# A nanobody against PQQ biosynthesis protein C

Our target is protein C of pyrroloquinoline quinone (PQQ) biosynthesis, from Paraburkholderia.

Here is its sequence: MTETMERTMSSGLWEAEQVFKDRIRAHPFIVSCRAGTMRIETLRHFLAQHAKYSGHFTRYLTALMSNLQTQGDCMALAENLLEEFGLDESGSVSHAELYRTMLRNLGVDAEAEKTLPETQNLIDMMYMQCRHTDHARGLGALCLGAEAIVPELYSGILDGFMKAGVSPDHLMFFSLHIGCDDRHAETMRQIMCRLAETDNARSIAMISAGEAVVNARLRLLDALEAR

And here is our starting nanobody: EVQLQASGGGLVQPGGSLRLSCAASGITVSDVVMSWYRQAPGKQREVVATIFVFGLTLYQDSVEGRFTISRDMAKNTVYLQMNSLKPEDTAVYFCNAMYSDDLDIQYWGQGTQVTVSS

Predicted starting complex, target first:
Amino acid sequence: MTETMERTMSSGLWEAEQVFKDRIRAHPFIVSCRAGTMRIETLRHFLAQHAKYSGHFTRYLTALMSNLQTQGDCMALAENLLEEFGLDESGSVSHAELYRTMLRNLGVDAEAEKTLPETQNLIDMMYMQCRHTDHARGLGALCLGAEAIVPELYSGILDGFMKAGVSPDHLMFFSLHIGCDDRHAETMRQIMCRLAETDNARSIAMISAGEAVVNARLRLLDALEAR
Amino acid sequence: EVQLQASGGGLVQPGGSLRLSCAASGITVSDVVMSWYRQAPGKQREVVATIFVFGLTLYQDSVEGRFTISRDMAKNTVYLQMNSLKPEDTAVYFCNAMYSDDLDIQYWGQGTQVTVSS
């Protein structure tokens, strides 16, 4: 941790990550989850909408990879991709399969729900950034806007479900990602820190892309809370 | 229509100070990423300071500790306070606005000349 992010502190990447985590933590949706006042039906709607967004995750990642400038960077992210497919050495289930099992256990039919405009906007924003030929934008979007904020987002959602009476045994998707996912963000942080050392404009692109995704995510949380 | 009007450049001796202003119309400076760039003769334009929508500031290593970017929401204006100026800071300075959720759209002001010379 300290070598990659904090040794390149002039880039602003670490500060931005902390601000984005703080914005997730402070959002009324997450505050209500941690307070035990979030309705179970609202949490179920979150799962259904989040499924629509996260179902594209390997495509976001491969879109970013198509714009990386070196084979080494592509290979580094290929390990993340294999893990998402469940093709890594651990013999794990794909992340998509793990999510589907959670939906079944909680009685959520994501395909029966219509995609909210805010969900579609989050999907579109992630694709726009990851497909951009300046790979700094896709890196910022996937790292700062997604992987790095996962501990705050998922721990809040997990708390909300548990306080609504859901057994931890039905929430494995969240607990596994909270406990194990920092490797994916760390791989991206290493590439981002290297880019930031060579060009401050790259830091601006990375941080701006991350902010755009966080904003889109917070708007989705707003929409879910209002229902 | 978006307009960015940069001003405040001039001639100053080494060690001196200048304050650049970028007055914006057609956008709100707190809704966009605002940056100051500079371009010296024969060199590429480079970013020297940025303030993000959420308030984080970022500086080029060569100006950190000497330059400060700030916003005045009431005047819809972004400033660059430049202290301890060096001959190497001589350049045309430009302000830039960029929406964080549309990276293909940027707005540029006209340049303002800063010359640091004894």
């Amino acid at each position: 941790m300290t070598e990659t992010m904090e040794r390149t502190m002039s880039s602003g990447l670490w500060e931005a990550e902390q601000v984005f985590k703080d914005r997730i933590r402070a959002h009324p949706f997450i505050v209500s989850c941690r307070a035990g006042t979030m309705r179970i039906e609202t949490l179920r709607h979150f799962l259904a909408q989040h499924a629509k967004y996260s179902g594209h995750f390997t495509r976001y990642l491969t879109a970013l990879m198509s714009n990386l400038q070196t084979q080494g960077d592509c290979m580094a992210l290929a390990e993340n991709l294999l893990e998402e497919f469940g093709l890594d050495e651990s013999g794990s289930v794909s992340h998509a399969e793990l999510y589907r099992t959670m939906l079944r256990n909680l009685g959520v039919d994501a395909e029966a729900e219509k995609t909210l405009p805010e969900t579609q906007n989050l999907i579109d924003m992630m694709y726009m950034q990851c497909r951009h030929t300046d790979h700094a934008r896709g890196l910022g979007a996937l790292c700062l806007g997604a992987e790095a904020i996962v501990p705050e987002l998922y721990s809040g959602i997990l708390d909300g479900f548990m306080k609504a009476g859901v057994s931890p045994d039905h929430l494995m998707f969240f607990s596994l990602h909270i406990g194990c996912d920092d490797r994916h963000a760390e791989t991206m942080r290493q590439i981002m820190c290297r880019l930031a050392e060579t060009d401050n404009a790259r830091s601006i692109a990375m941080i701006s892309a991350g902010e755009a995704v966080v904003n889109a995510r917070l708007r989705l949380l707003d929409a879910l809370e209002a229902r | 229509e978006v307009q960015l009007q940069a001003s405040g450049g001039g001639l100053v001796q080494p060690g001196g100070s200048l304050r650049l202003s970028c007055a914006a119309s057609g956008i709100t400076v707190s809704d966009v990423v605002m940056s100051w760039y500079r371009q010296a003769p024969g060199k590429q334009r480079e970013v020297v300071a940025t303030i993000f929508v959420f308030g984080l500031t970022l500086y080029q290593d060569s100006v950190e500790g000497r330059f400060t970017i700030s916003r005045d929401m009431a005047k819809n204006t972004v400033y660059l306070q430049m202290n301890s100026l060096k001959p190497e800071d001589t350049a045309v300075y430009f302000c830039n606005a960029m929406y964080s959720d549309d990276l293909d759209i940027q707005y540029w002001g006209q340049g303002t000349q800063v010359t640091v010379s004894s």

Numbering runs sequentially along each chain, without an antibody scheme. Every structure and outcome you will see is a computer prediction, untested by experiment.

The site is mostly helical. The binder's CDR2 lies across the target's hydrophobic Ala16, Val19, Phe20, Ile204 and Ile207, and reaches its Glu211. CDR3 meets the target's Met125, His132, Arg137 and Ser208. A script chooses the mutations, always applying them to the running best.

## Across the CDR loops

We begin with p.Phe54Leu + p.Leu103Pro, and following these mutations, predicted binding is enhanced. In CDR2, Leu54 gives up the target's Ala16, Val19 and Ile207, keeps Phe20 and Glu211, and adds Arg23 and a backbone hydrogen bond to Glu211. In CDR3, Pro103 keeps the target's Arg137 and adds Met128. Proline may steady the loop, but this design cannot separate the two effects. The pair becomes our running best.

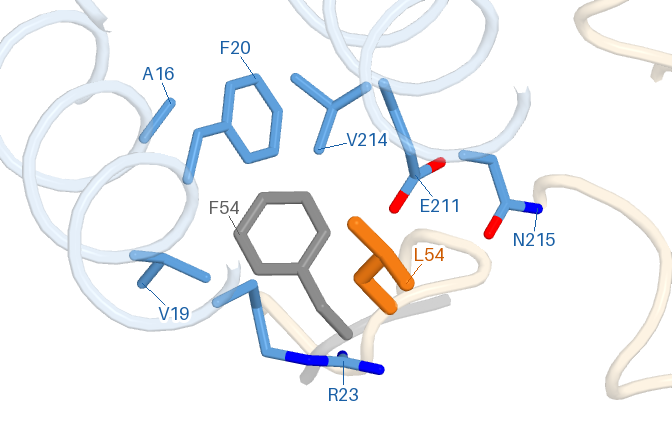
Here is p.Phe54Leu near the target's Phe20, Arg23 and Glu211, with the old side chain gray, the new one orange and target residues blue. These views use one predicted model apiece and draw its polar contacts as dashes; the text counts only contacts that most of the models share.

Here's the takeaway for p.Asp101Thr: predicted binding holds steady. This CDR3 residue rests against the target's Met125 either way, so its charge seems dispensable. We keep aspartate.

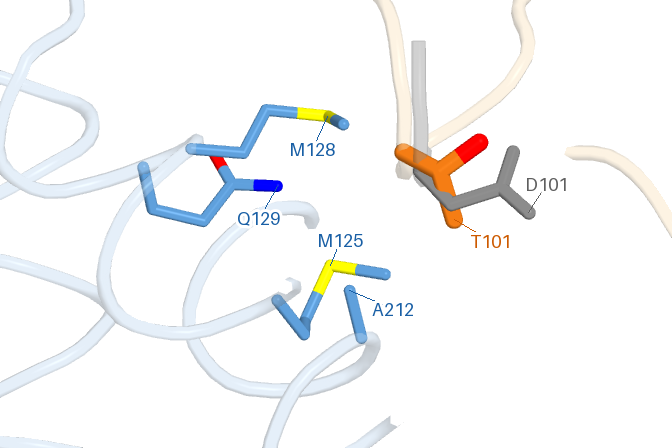
This is p.Asp101Thr beside the target's Met125, Met128 and Gln129.

Relative to the running best, p.Val33Ile + p.Phe52Tyr makes the modelled interaction neither appreciably stronger nor weaker. In CDR1, the larger Ile33 turns a glancing touch into contact with the target's Ser208. In CDR2, Tyr52 keeps the target's Ile207 but trades Ile204 and Ser208 for Glu211. The pose shifts, with CDR3 losing hydrogen bonds while the binder's Leu54 and Leu56 gain contacts. Perhaps these cancel, and we keep neither mutation.

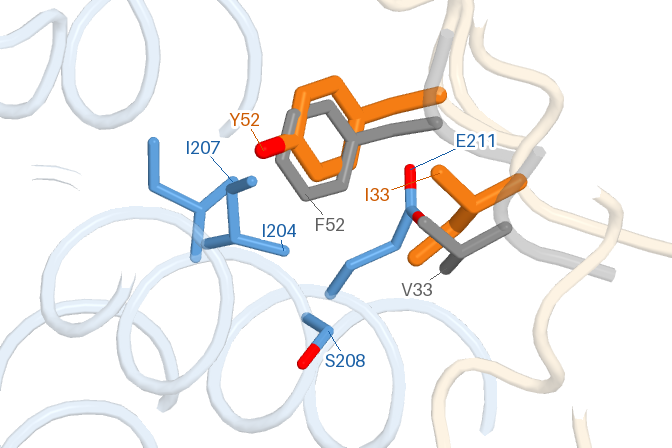
We see p.Val33Ile + p.Phe52Tyr with the target's Ile204, Ile207, Ser208 and Glu211.

With p.Ser100Trp + p.Pro103Asp, the predicted complex seems more loosely bound. Trp100 reaches the target's Ala212 and hydrogen-bonds to the Ser208 backbone, but serine's backbone bonds to the target's Gln129 and Arg137 disappear. Asp103 makes no lasting contact where proline met Met128 and Arg137. The binder's Asp104 gains a salt bridge to Arg137, yet its Asp101 leaves Met125. Either mutation could be unseating CDR3, and both are dropped.

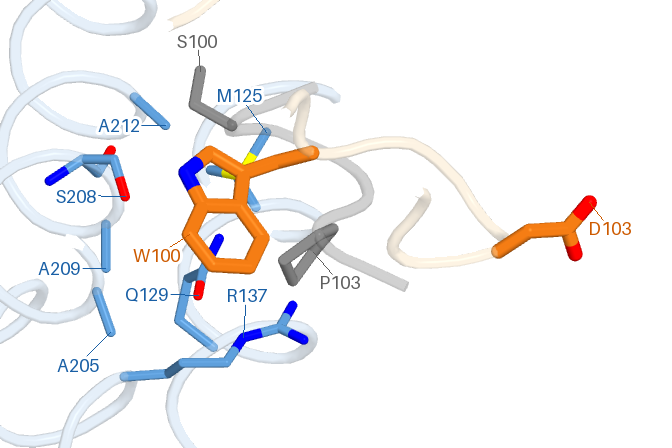
Here p.Ser100Trp + p.Pro103Asp appears with the target's Gln129, Arg137, Ser208 and Ala212.

## Along CDR2

Next we examine p.Val53Thr + p.Leu58Arg, and the computed binding is a loss relative to the running best. Thr53 adds hydrogen bonds to the target's Glu211 and Asn215. Arg58 bonds to the target's Ser11 backbone and keeps Gly12, but loses leucine's contacts with Arg7, Met9 and Ile207. The binder's Thr50 also leaves Ile204. New hydrogen bonds must compete with water, so they may not repay the lost packing. We discard the pair.

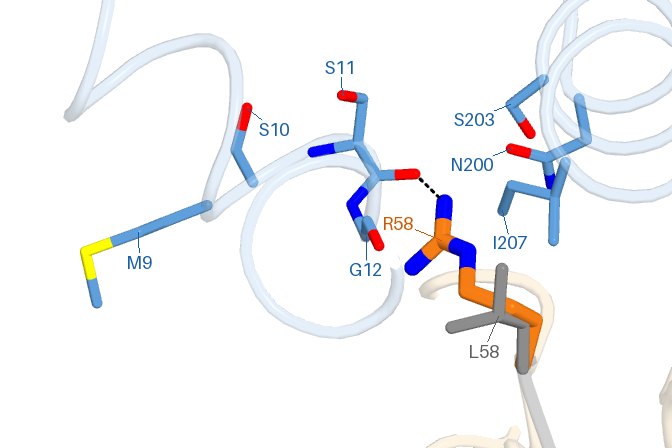
This view shows p.Leu58Arg near the target's Met9, Ser11, Gly12 and Ile207.

Following p.Leu54Pro + p.Gly55Asp, predicted binding is reduced. Pro54 only grazes the target's Arg23 and Glu211, losing Phe20 and the backbone bond to Glu211. Remember that proline has no amide hydrogen to donate. Position 55 makes no steady contact before or after, though replacing glycine could strain the turn. Neither mutation stays.

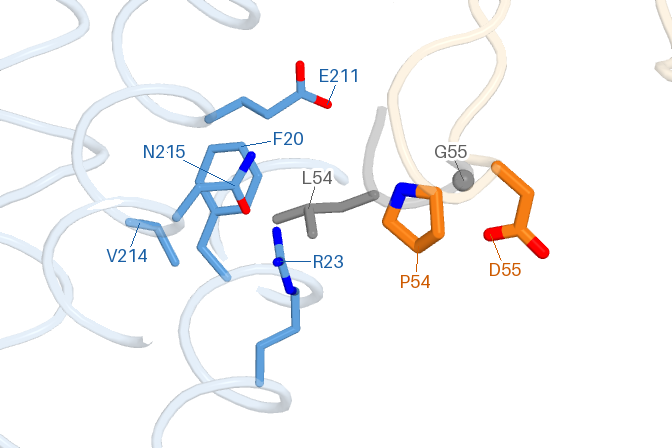
Here is p.Leu54Pro + p.Gly55Asp with the target's Phe20, Arg23 and Glu211.

The takeaway for p.Leu56Ile + p.Tyr59Glu is that predicted binding holds steady. Ile56 keeps the target's Ala16 and exchanges Glu15 and Ile207 for Val19 and Phe20, staying on hydrophobic ground. Glu59 loses tyrosine's backbone bonds to the target's Arg7 and Met9, at no evident net cost. The running best stands.

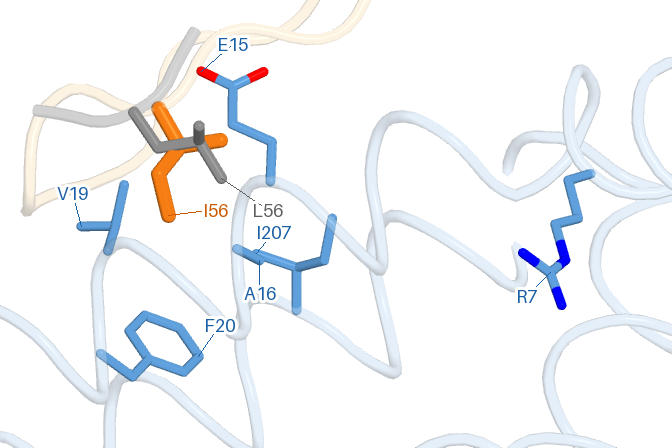
We see p.Leu56Ile among the target's Ala16, Val19, Phe20 and Ile207.

Relative to the running best, p.Leu56Asp makes the modelled interaction weaker. Leucine's contacts with the target's Glu15, Ala16 and Ile207 vanish, and the binder adopts a different pose, with Asp56 forming a salt bridge to the target's Arg219. A carboxylate probably suits the original, largely greasy patch poorly, especially beside a glutamate. We keep leucine.

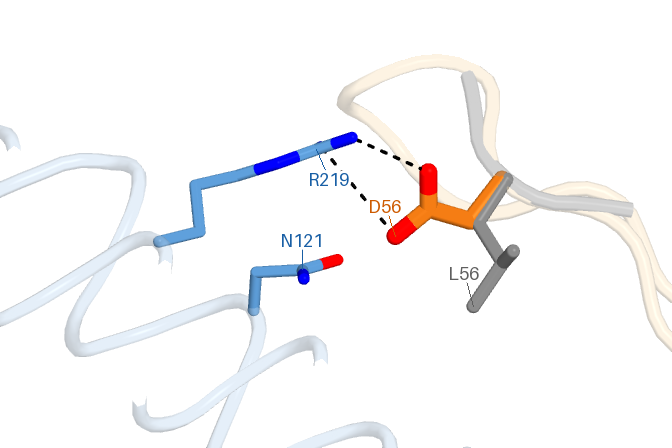
With the old binder laid onto the new pose, p.Leu56Asp appears near the target's Asn121 and Arg219.

With p.Leu54Tyr, the predicted complex seems more loosely bound. Tyrosine meets the target's Phe20, Arg23 and Glu211 just as leucine does, and retains the backbone bond. The contacts don't explain this loss, and we set tyrosine aside.

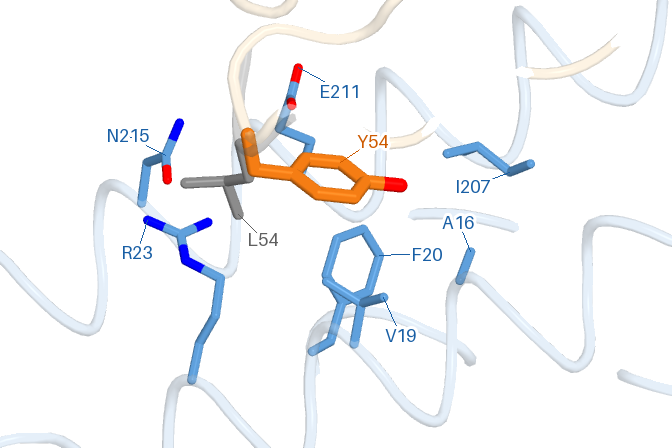
This is p.Leu54Tyr beside the target's Phe20, Arg23 and Glu211.

## Around the target's Ile204 and Glu211

Now we examine p.Ser35Leu + p.Ser100Asn, and the computed binding is a gain over the running best. In CDR1, serine scarcely reaches the target's Ile204, whereas Leu35 settles against it, a natural hydrophobic match. Asn100 keeps the target's Ser208 and the backbone bond to Arg137, adding Ala212 and a hydrogen bond to Glu211. The backbone bond to the target's Gln129 passes to the binder's Asp101, while its Asp104 loses a bond to His132. Either mutation could contribute, and both go forward.

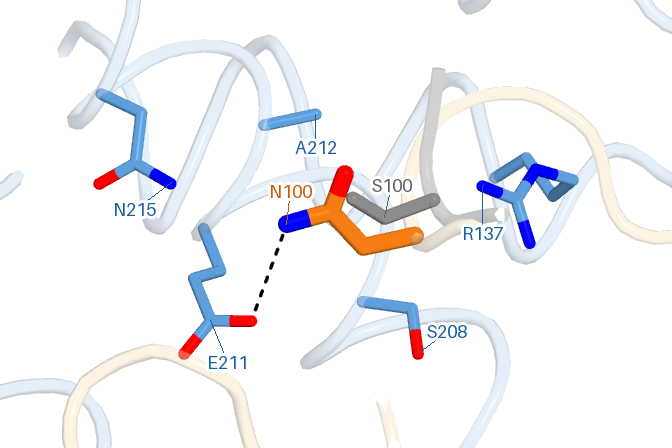
Here is p.Ser100Asn with the target's Arg137, Ser208, Glu211 and Ala212.

Following p.Leu54Ser, predicted binding is essentially unaltered. Serine gives up leucine's packing against the target's Phe20, Arg23 and Glu211, but preserves the backbone bond to Glu211 and adds one through its hydroxyl. That may compensate. Leucine stays.

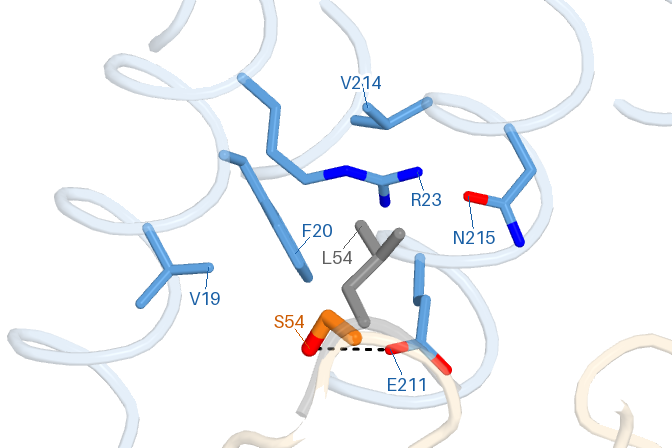
We see p.Leu54Ser near the target's Phe20, Arg23 and Glu211.

Here's the takeaway for p.Leu56His + p.Tyr59Leu: predicted binding holds steady. His56 keeps the target's Ala16 and Ile207 and swaps Glu15 for Val19 and Phe20. Its ring, probably neutral, seems acceptable where aspartate is not. Tyr59 only brushes the target's Asn200 in this running best, and Leu59 makes no lasting contact. We adopt neither.

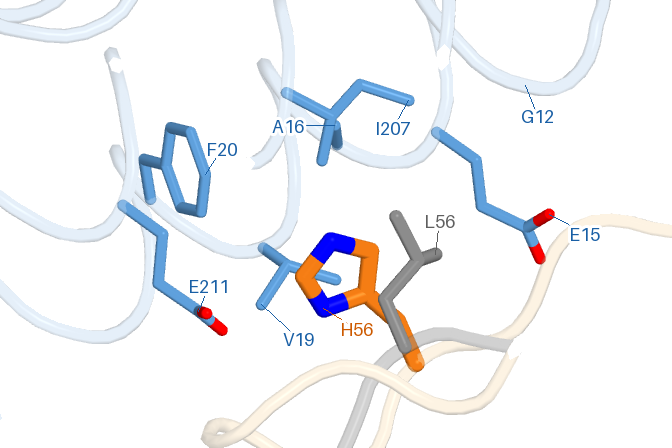
This view shows p.Leu56His among the target's Ala16, Val19, Phe20 and Ile207.

Relative to the running best, p.Leu54Phe makes the modelled interaction stronger. Phenylalanine retains leucine's contacts and backbone bond, and extends to the target's Val19, Val214 and Asn215. The ring plausibly fills this space between helices better. Tyrosine gains no such reach, perhaps because of its hydroxyl, though it is tried on an earlier background. Notice that we have restored the starting residue, which suggests that Pro103 drives our first gain. Phe54 goes forward.

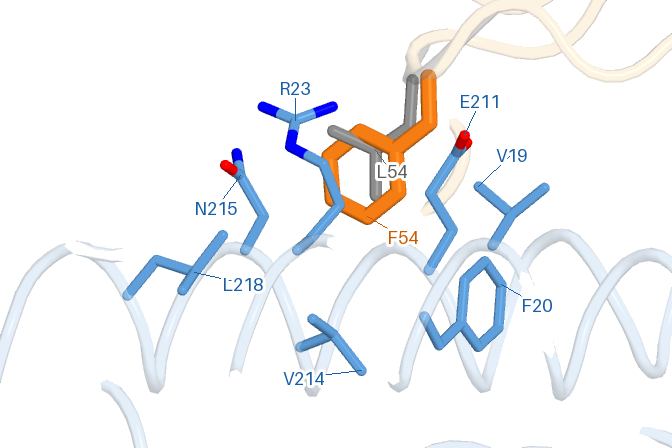
Here p.Leu54Phe sits among the target's Val19, Phe20, Arg23, Glu211, Val214 and Asn215.

With p.Phe52Pro + p.Leu58Asn, the predicted complex seems far more loosely bound. Beforehand, Phe52 covers the target's Ile204 and Ile207, and Leu58 touches its Ser11. Afterwards, the binder cannot be placed reliably, so there are no new contacts to interpret. Lost hydrophobic cover or a backbone distorted by proline could be responsible, but we cannot blame either mutation alone. Both are dropped.

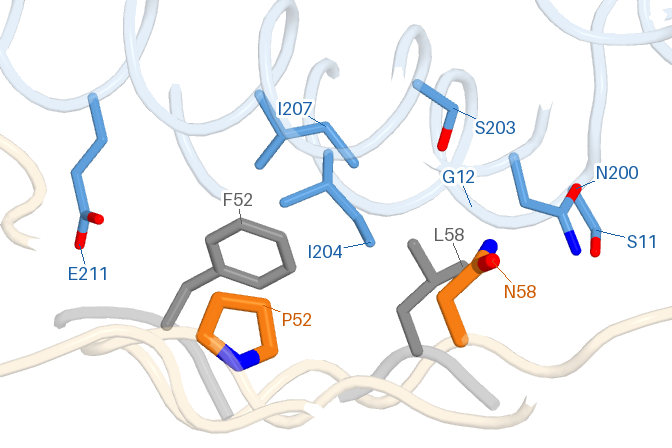
This is p.Phe52Pro + p.Leu58Asn with the target's Ser11, Ile204 and Ile207.

## What this target wants

Our best design carries p.Ser35Leu + p.Ser100Asn + p.Leu103Pro. It is predicted to bind far better than the start, with a confidently modelled interface.

Its sequence is: EVQLQASGGGLVQPGGSLRLSCAASGITVSDVVMLWYRQAPGKQREVVATIFVFGLTLYQDSVEGRFTISRDMAKNTVYLQMNSLKPEDTAVYFCNAMYNDDPDIQYWGQGTQVTVSS

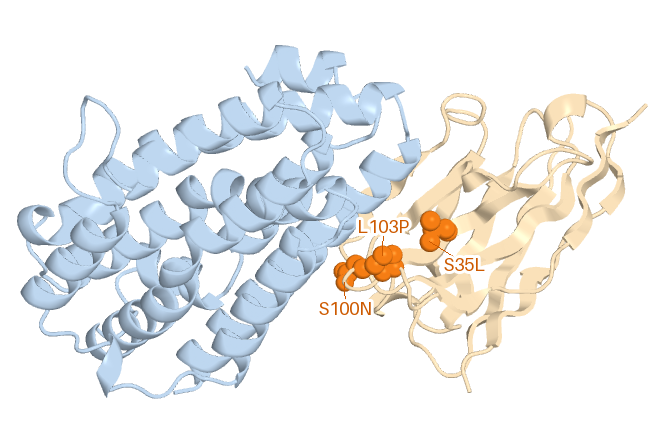
The whole complex shows the target in pale blue, the binder in pale orange and the side chains that differ from the start as orange spheres.

So what do the predictions favor? They favor hydrophobic cover for the target's Ile204 and Ile207, supplied by the binder's Leu35, Val47, Phe52 and Leu56. At binder position 54, they prefer phenylalanine, reaching from the target's Phe20 to Val214, with backbone bonds from positions 53 and 54 to Glu211. Position 56 accepts uncharged side chains that can lie against the target's Ala16.

In CDR3, they favor a compact, polar Asn100 linking the target's Arg137 and Glu211, with Pro103 against Arg137. Binder positions 59 and 101 look tolerant.

They argue against aspartate at 56 and tyrosine at 54. With less certainty, because these come in pairs, they also discourage proline at 52 or 54, replacing Leu58 with polar or charged residues, and combining a bulky Trp100 with Asp103.